# Exploring a minibinder for carbon monoxide dehydrogenase

The target is carbon monoxide dehydrogenase from Bacilli, possibly a single domain of it.

Target sequence: MVKGIHCVELDKPVSDIWNFVSDMNNWAPLVPGYVSHQIIDDRHSVWIIHGDIGIMERTVTLNVEIVEYIETETIIFQMATSNETCKGEGYFEVEALNGTKSKMKGCLQVHIKGMIGTMVNPVLKTLIPKVGKDFTEKIAANIMDRETARATI

Starting binder: DDEDEEIDIAILVLSGFERILEEARDGEEAERMERELEDAMRRFSRRYPEFYEVYLRIVERRRRRRR

Computed backbone of the complex, before any changes:
């Protein structure tokens, strides 16, 4: 189990942050390796993620479920690859600091089973915190720049 | 089936790691990450021979950057 947590403060009301993160269409393209996602219902989506290391490349199907949703506070999701070799959990938490400033926390944790899990674990311990930090900061940047955040409908 | 997904996941993890490494702005951090990547690819190439060419490319890249 490898975990990454990152917090940022934004000069935005909590409602601005929540409106952004509560709709995964707003941030899905910011996920590393993102190709596409399909909303199945209000809690389920299927994602295609691409990895490329030069002469080798693969796509991975990721099944994502929203398992907790507390408006203006928390959204928790779980994810797994088709054979569940890789499983993860992530969340966004938002909190008003005052009327014009808010705090957003992003968390991601990942577990990879079997021999491959043992082999990648040292890399994951570096990767997951950095991905979590980078992703959370990219979301924050998009929230702060409303014109370039585009109306993703 | 499980072996196929293991390779898929390995490539995804290593791809993500390379992406973060390319964005690294701290030279010492970048060097540590390059070392971790080389070590990982060495381990992968022992179990999955198809990764050996990727491993060699990483070793050559690191040799050039140290100069």
């Amino acid at each position: 189990m490898v975990k990454g947590i990152h917090c940022v403060e934004l000069d935005k009301p909590v409602s601005d942050i929540w409106n952004f993160v509560s709709d995964m269409n707003n941030w899905a393209p910011l996920v590393p390796g993102y190709v596409s996602h399909q909303i199945i219902d209000d809690r389920h989506s299927v994602w295609i993620i691409h990895g490329d290391i030069g002469i080798m490349e693969r796509t991975v199907t990721l099944n994502v479920e929203i398992v907790e949703y507390i408006e203006t506070e928390t959204i928790i999701f779980q994810m797994a690859t088709s054979n569940e070799t890789c499983k993860g959990e992530g969340y966004f938490e938002v909190e008003a600091l005052n009327g014009t400033k808010s705090k957003m926390k992003g968390c991601l944790q990942v577990h990879i089973k079997g021999m491959i899990g043992t082999m990648v674990n040292p890399v994951l311990k570096t990767l997951i915190p950095k991905v979590g930090k980078d992703f959370t900061e990219k979301i924050a940047a998009n929230i702060m720049d409303r014109e370039t955040a585009r109306a993703t409908i | 089936d499980d072996e196929d997904e293991e390779i898929d996941i390995a490539i995804l993890v290593l791809s993500g790691f390379e992406r973060i490494l390319e964005e690294a702005r701290d030279g010492e951090e970048a060097e540590r990450m390059e070392r971790e990547l080389e070590d990982a690819m060495r381990r992968f190439s022992r179990r999955y021979p198809e990764f050996y060419e990727v491993y060699l490319r990483i070793v050559e890249r690191r040799r050039r950057r140290r100069r």

All structures and binding changes here are computed, not measured, and reflect how a model judges each variant's interface.

## Step 1: R19Q

Problem: R19, in the binder's first helix, only grazes target P32 and G33. What does R19Q do?

Solution: The prediction is essentially unchanged. Glutamine makes no steady contact, and the arginine probably contributed little. The starting sequence remains the working design, changing only when a variant comes out ahead.

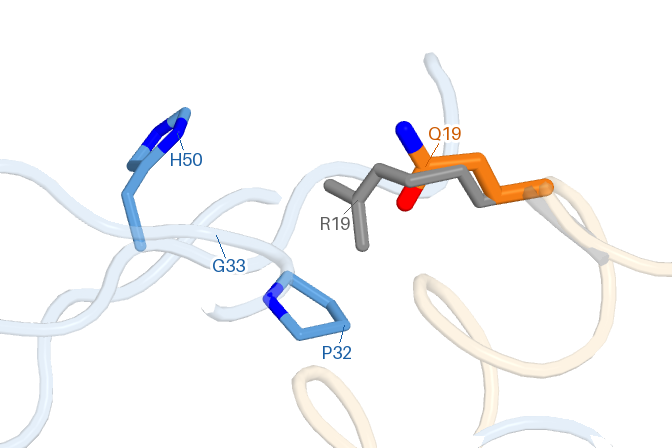
R19Q near target P32, G33 and H50, with the old side chain gray, the new one orange and target residues blue. Dashes in these pictures mark polar contacts in a single prediction; a bond that most other predictions lack is treated as absent in the text.

## Step 2: I20Q and E50Y

Problem: Binder I20, in helix 1, rests against target K130 and V131, while E50, in helix 3, meets target M56. How do I20Q and E50Y fare together?

Solution: The pair comes out level in the prediction. Q20 gives up target V131 but hydrogen-bonds to D134, and Y50 still meets M56. Gains and losses may cancel.

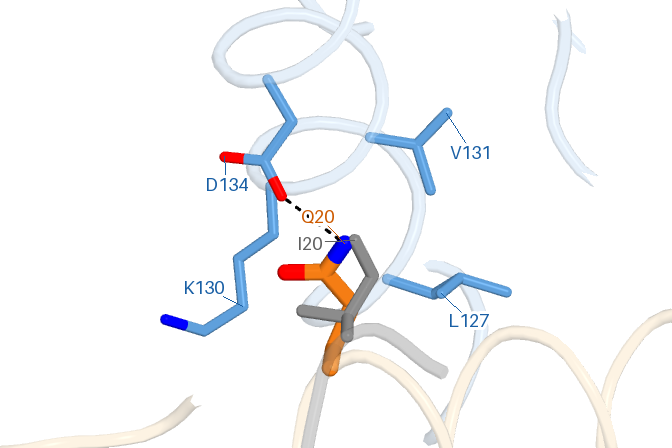
I20Q beside target L127, K130, V131 and D134.

## Step 3: E29D

Problem: In helix 2, binder E29 lies against target K130 and forms a salt bridge with it. Does shortening it with E29D matter?

Solution: The predicted effect is neutral. Aspartate loses the packing, which seems dispensable, and retains the salt bridge.

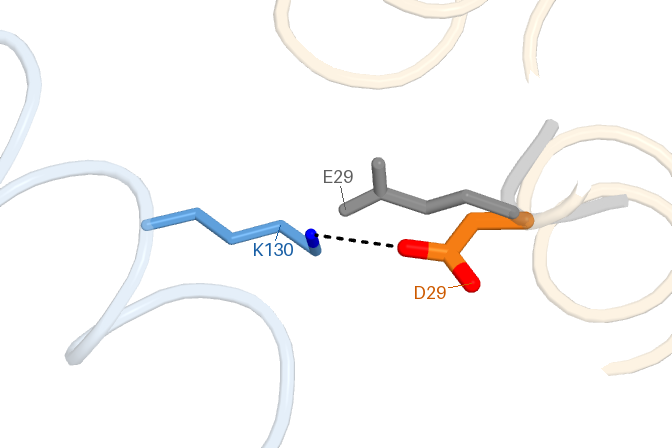
E29D beside target K130.

## Step 4: E23T

Problem: Binder E23, in helix 1, puts a negative charge near target D134. What follows from E23T?

Solution: Predicted binding stays about the same. Threonine removes the like-charge pairing but makes no steady contact, so any repulsion was probably mild.

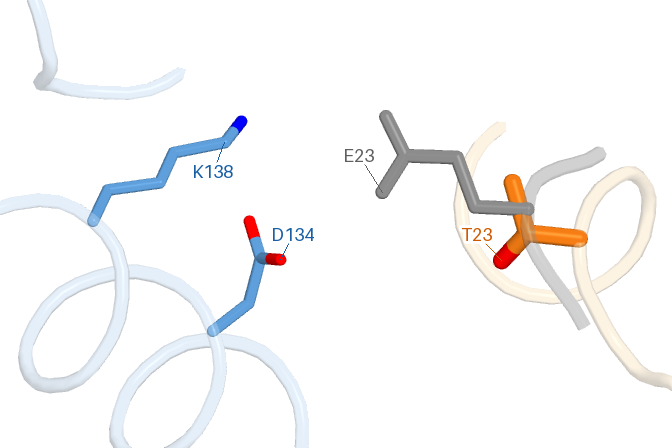
E23T near target D134 and K138.

## Step 5: E5D

Problem: Early in helix 1, binder E5 hydrogen-bonds to target T81 and T85 and to the backbone of S82, N83 and T85. How does E5D compare?

Solution: It is expected to bind about equally well. The shorter aspartate reaches only target N83, so the wider network appears less important than it looks.

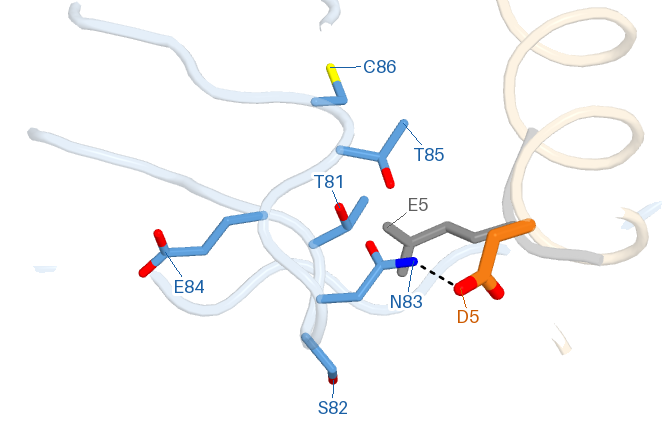
E5D beside target residues T81 through C86.

## Step 6: F17M

Problem: Binder F17, in helix 1, sits against V123, T126 and L127 of a target helix. What happens with F17M?

Solution: The prediction hardly moves. Methionine retains target V123 and T126, and binder V13 also reaches V123. A flexible nonpolar chain apparently can stand in for the ring.

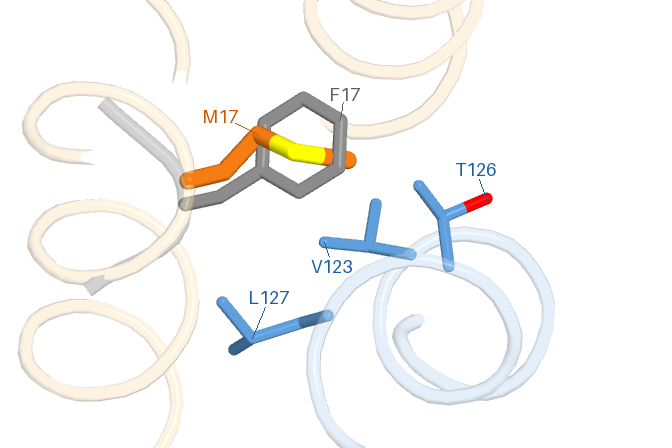
F17M beside target V123, T126 and L127.

## Step 7: I9M and I11E

Problem: In helix 1, binder I9 nestles among target T81, T85, C86 and I112, and I11 touches G51, I53, M56, E57 and R58. What do I9M and I11E do?

Solution: They are predicted to destabilize the complex greatly and are discarded. M9 loses target T85 and I112 while reaching V60. E11 forms a salt bridge with R58 but leaves G51, I53 and E57. The binder shifts, and its S15 loses a hydrogen bond to the target's D52 backbone. Charge in a largely nonpolar site is a plausible cause, though methionine's different shape could also be responsible.

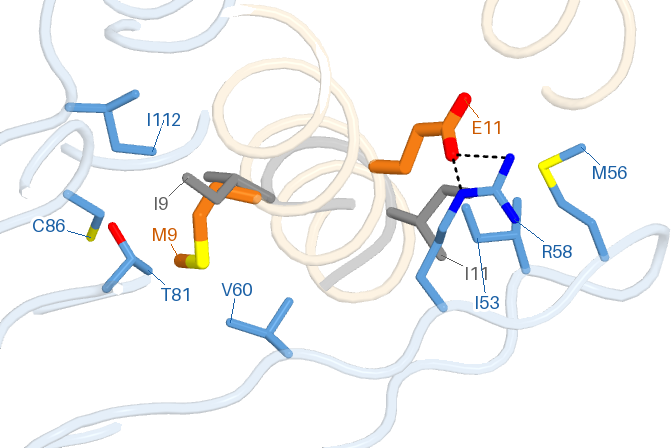
I9M and I11E among target I53, M56, R58, V60, T81, C86 and I112.

## Step 8: D2N and I11V

Problem: Binder D2, at the start of helix 1, brushes target N83, and I11 occupies the patch around I53 and M56. How do D2N and I11V perform?

Solution: They come out neither ahead nor behind in the prediction. N2 remains peripheral, and V11 retains all of isoleucine's partners except target E57. A smaller branched, nonpolar residue seems sufficient.

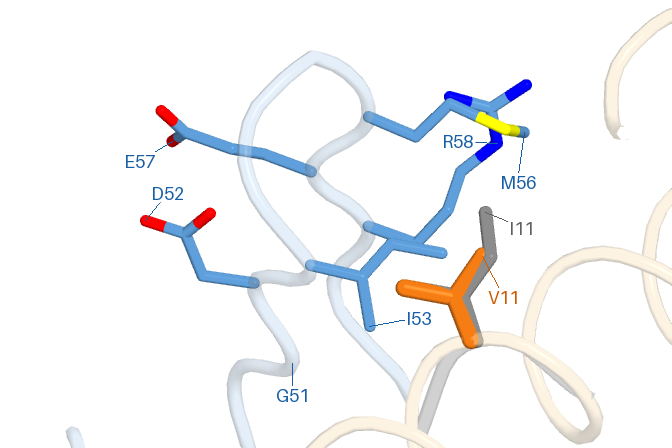
I11V beside target G51, I53, M56 and R58.

## Step 9: E18W and E53D

Problem: Binder E18, in helix 1, has no steady partner, while E53, in helix 3, leans on target I55. What comes of E18W and E53D?

Solution: No clear change is predicted. W18 reaches target I53, but binder L14 loses that contact, and D53 only skims I55. The tryptophan may simply replace existing packing.

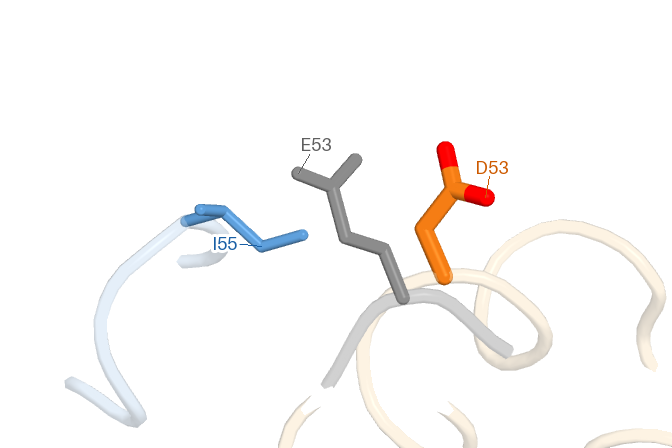
E53D beside target I55.

## Step 10: E6R and I7T

Problem: In helix 1, binder E6 touches target I116, and I7 lightly brushes M56 and R58. Which way do E6R and I7T move the prediction?

Solution: The variant is expected to be a weaker binder and is dropped. Both positions retain their partners. Elsewhere, binder R43 loses its hydrogen bond to the target's M119 backbone, E50 leaves M56, and Y48 gains M119. These contacts offer no clear explanation.

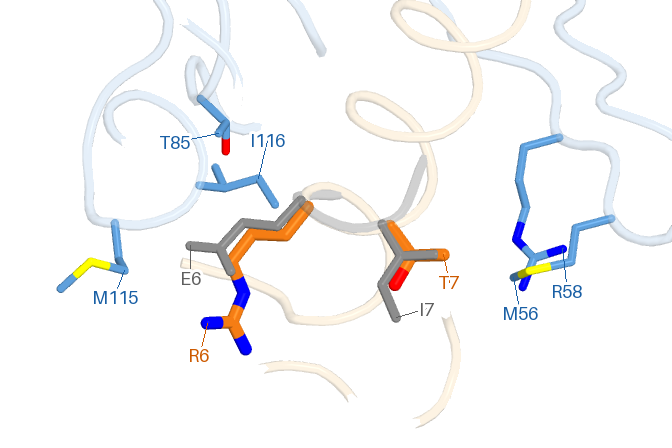
E6R and I7T near target M56, R58 and I116.

## Step 11: D8A and E36I

Problem: Binder D8, in helix 1, forms a salt bridge with target R58, and E36, in helix 2, hydrogen-bonds to T126. What is the effect of D8A and E36I?

Solution: The predicted effect is positive, and this becomes the working design. A8 still touches target R58, without the salt bridge, while I36 and binder V13 both gain contact with V123. Covering that nonpolar residue may outweigh the lost polar bonds, and alanine favors helices. Neither replacement is tested alone, so the credit belongs to the pair.

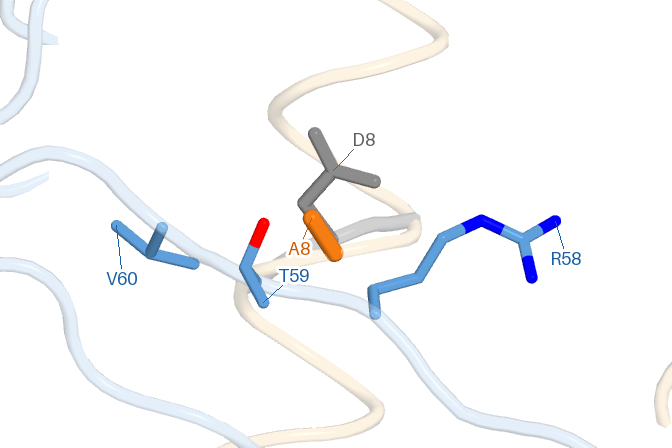
D8A beside target R58, T59 and V60.

## Step 12: A24V

Problem: Binder A24, in the loop after helix 1, has no steady target contact. Does A24V make a difference?

Solution: The variant ties with the working design in the prediction. Valine finds no partner either, probably because the target is too distant.

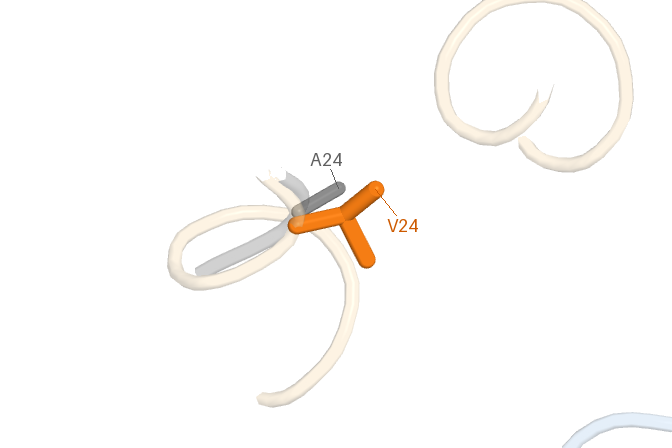
A24V, with no target residue close enough to be drawn.

## Step 13: F17K and E23D

Problem: Binder F17 covers target V123, T126 and L127, and E23 lies near D134. How do F17K and E23D fare?

Solution: The pair comes out far behind in the prediction and is set aside. K17 makes no steady contact, and binder L14 and S15 lose their hold on target I53 and D52. D23 touches target K130 but stays near D134. Since methionine is tolerated at 17, a charge facing this nonpolar patch is the likelier cause, although E23D may contribute.

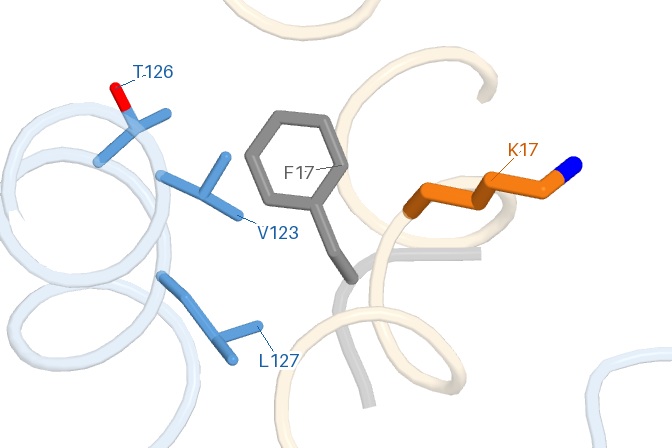
F17K near target V123, T126 and L127.

## Step 14: F17Y and E29N

Problem: Binder F17 lies on that same target helix, and E29 pairs with target K130. What results from F17Y and E29N?

Solution: The predicted effect is negligible. Y17 retains target V123 and T126, while binder V13 picks up L127. N29 has no steady contact. Tyrosine's ring probably preserves enough packing, and the salt bridge appears optional.

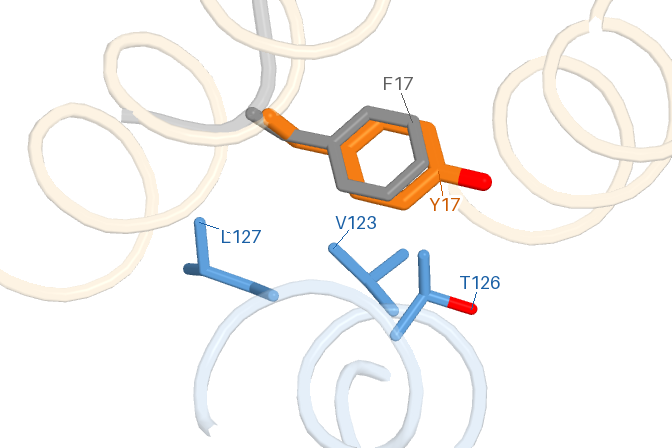
F17Y beside target V123, T126 and L127.

## Step 15: R47E

Problem: Late in helix 2, binder R47 rests on target M115 and M119. What does reversing its charge with R47E do?

Solution: Predicted binding holds steady. Glutamate touches the same methionines, suggesting that the side chain's carbon stem matters more than its charge.

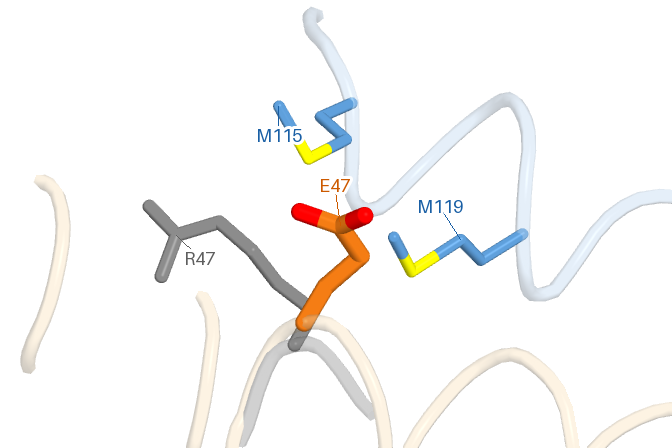
R47E beside target M115 and M119.

## Step 16: F44L

Problem: Binder F44, in helix 2, presses against target I116, M119 and V120. How does F44L compare?

Solution: It is predicted to stabilize the complex and is carried forward. Leucine retains target M119 and V120 but loses I116. Binder I36 gains target P122, while R43 loses its hydrogen bond to the M119 backbone. The smaller side chain may let the helices settle together better, though the contacts alone do not establish this.

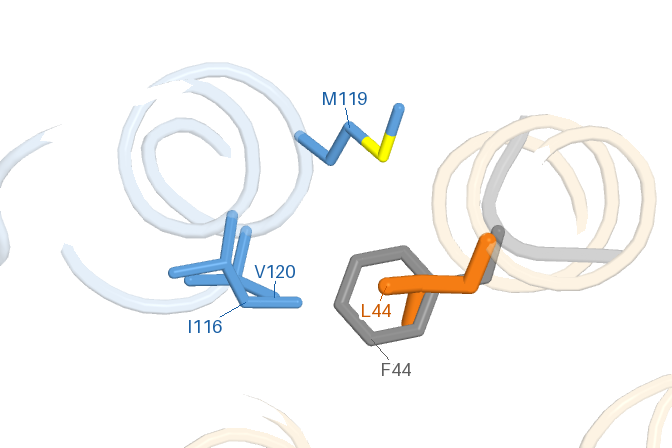
F44L beside target I116, M119 and V120.

## The resulting design and its lessons

The best design carries D8A, E36I and F44L. It comes out far ahead of the start in the prediction, with a confidently modelled interface.

Final binder: DDEDEEIAIAILVLSGFERILEEARDGEEAERMERILEDAMRRLSRRYPEFYEVYLRIVERRRRRRR

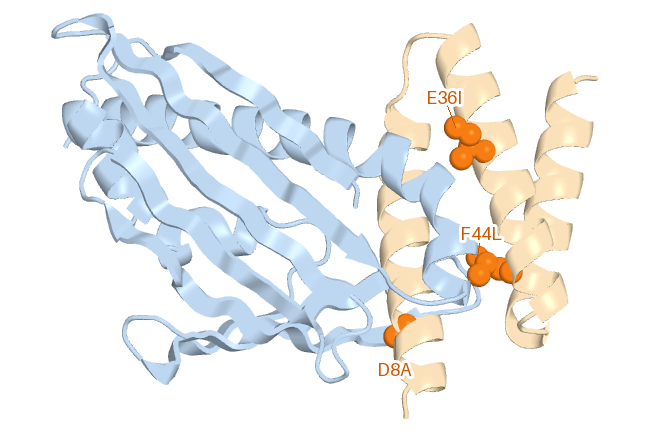
The final complex, with the target pale blue, the binder pale orange and the side chains that differ from the start as orange spheres.

The predictions favor nonpolar coverage of the target's helical surface from I116 to L127. Leucine is preferred to phenylalanine at binder position 44, and isoleucine at 36 is favored together with alanine at 8. Position 17 accepts phenylalanine, methionine or tyrosine.

Against the target's strands and loops, the models retain isoleucine at binder position 9 and accept isoleucine or valine at 11. Binder L12, V13, L14, S15, F51 and V54 also line the interface, but their preferences are untested.

Polar contacts at binder positions 5 and 29 appear negotiable, as does the charge at 19, 23 and 47. The predictions argue against pairing E6R with I7T, and most strongly against the variants that put a charge at 11 or 17, although each of those carries a second replacement.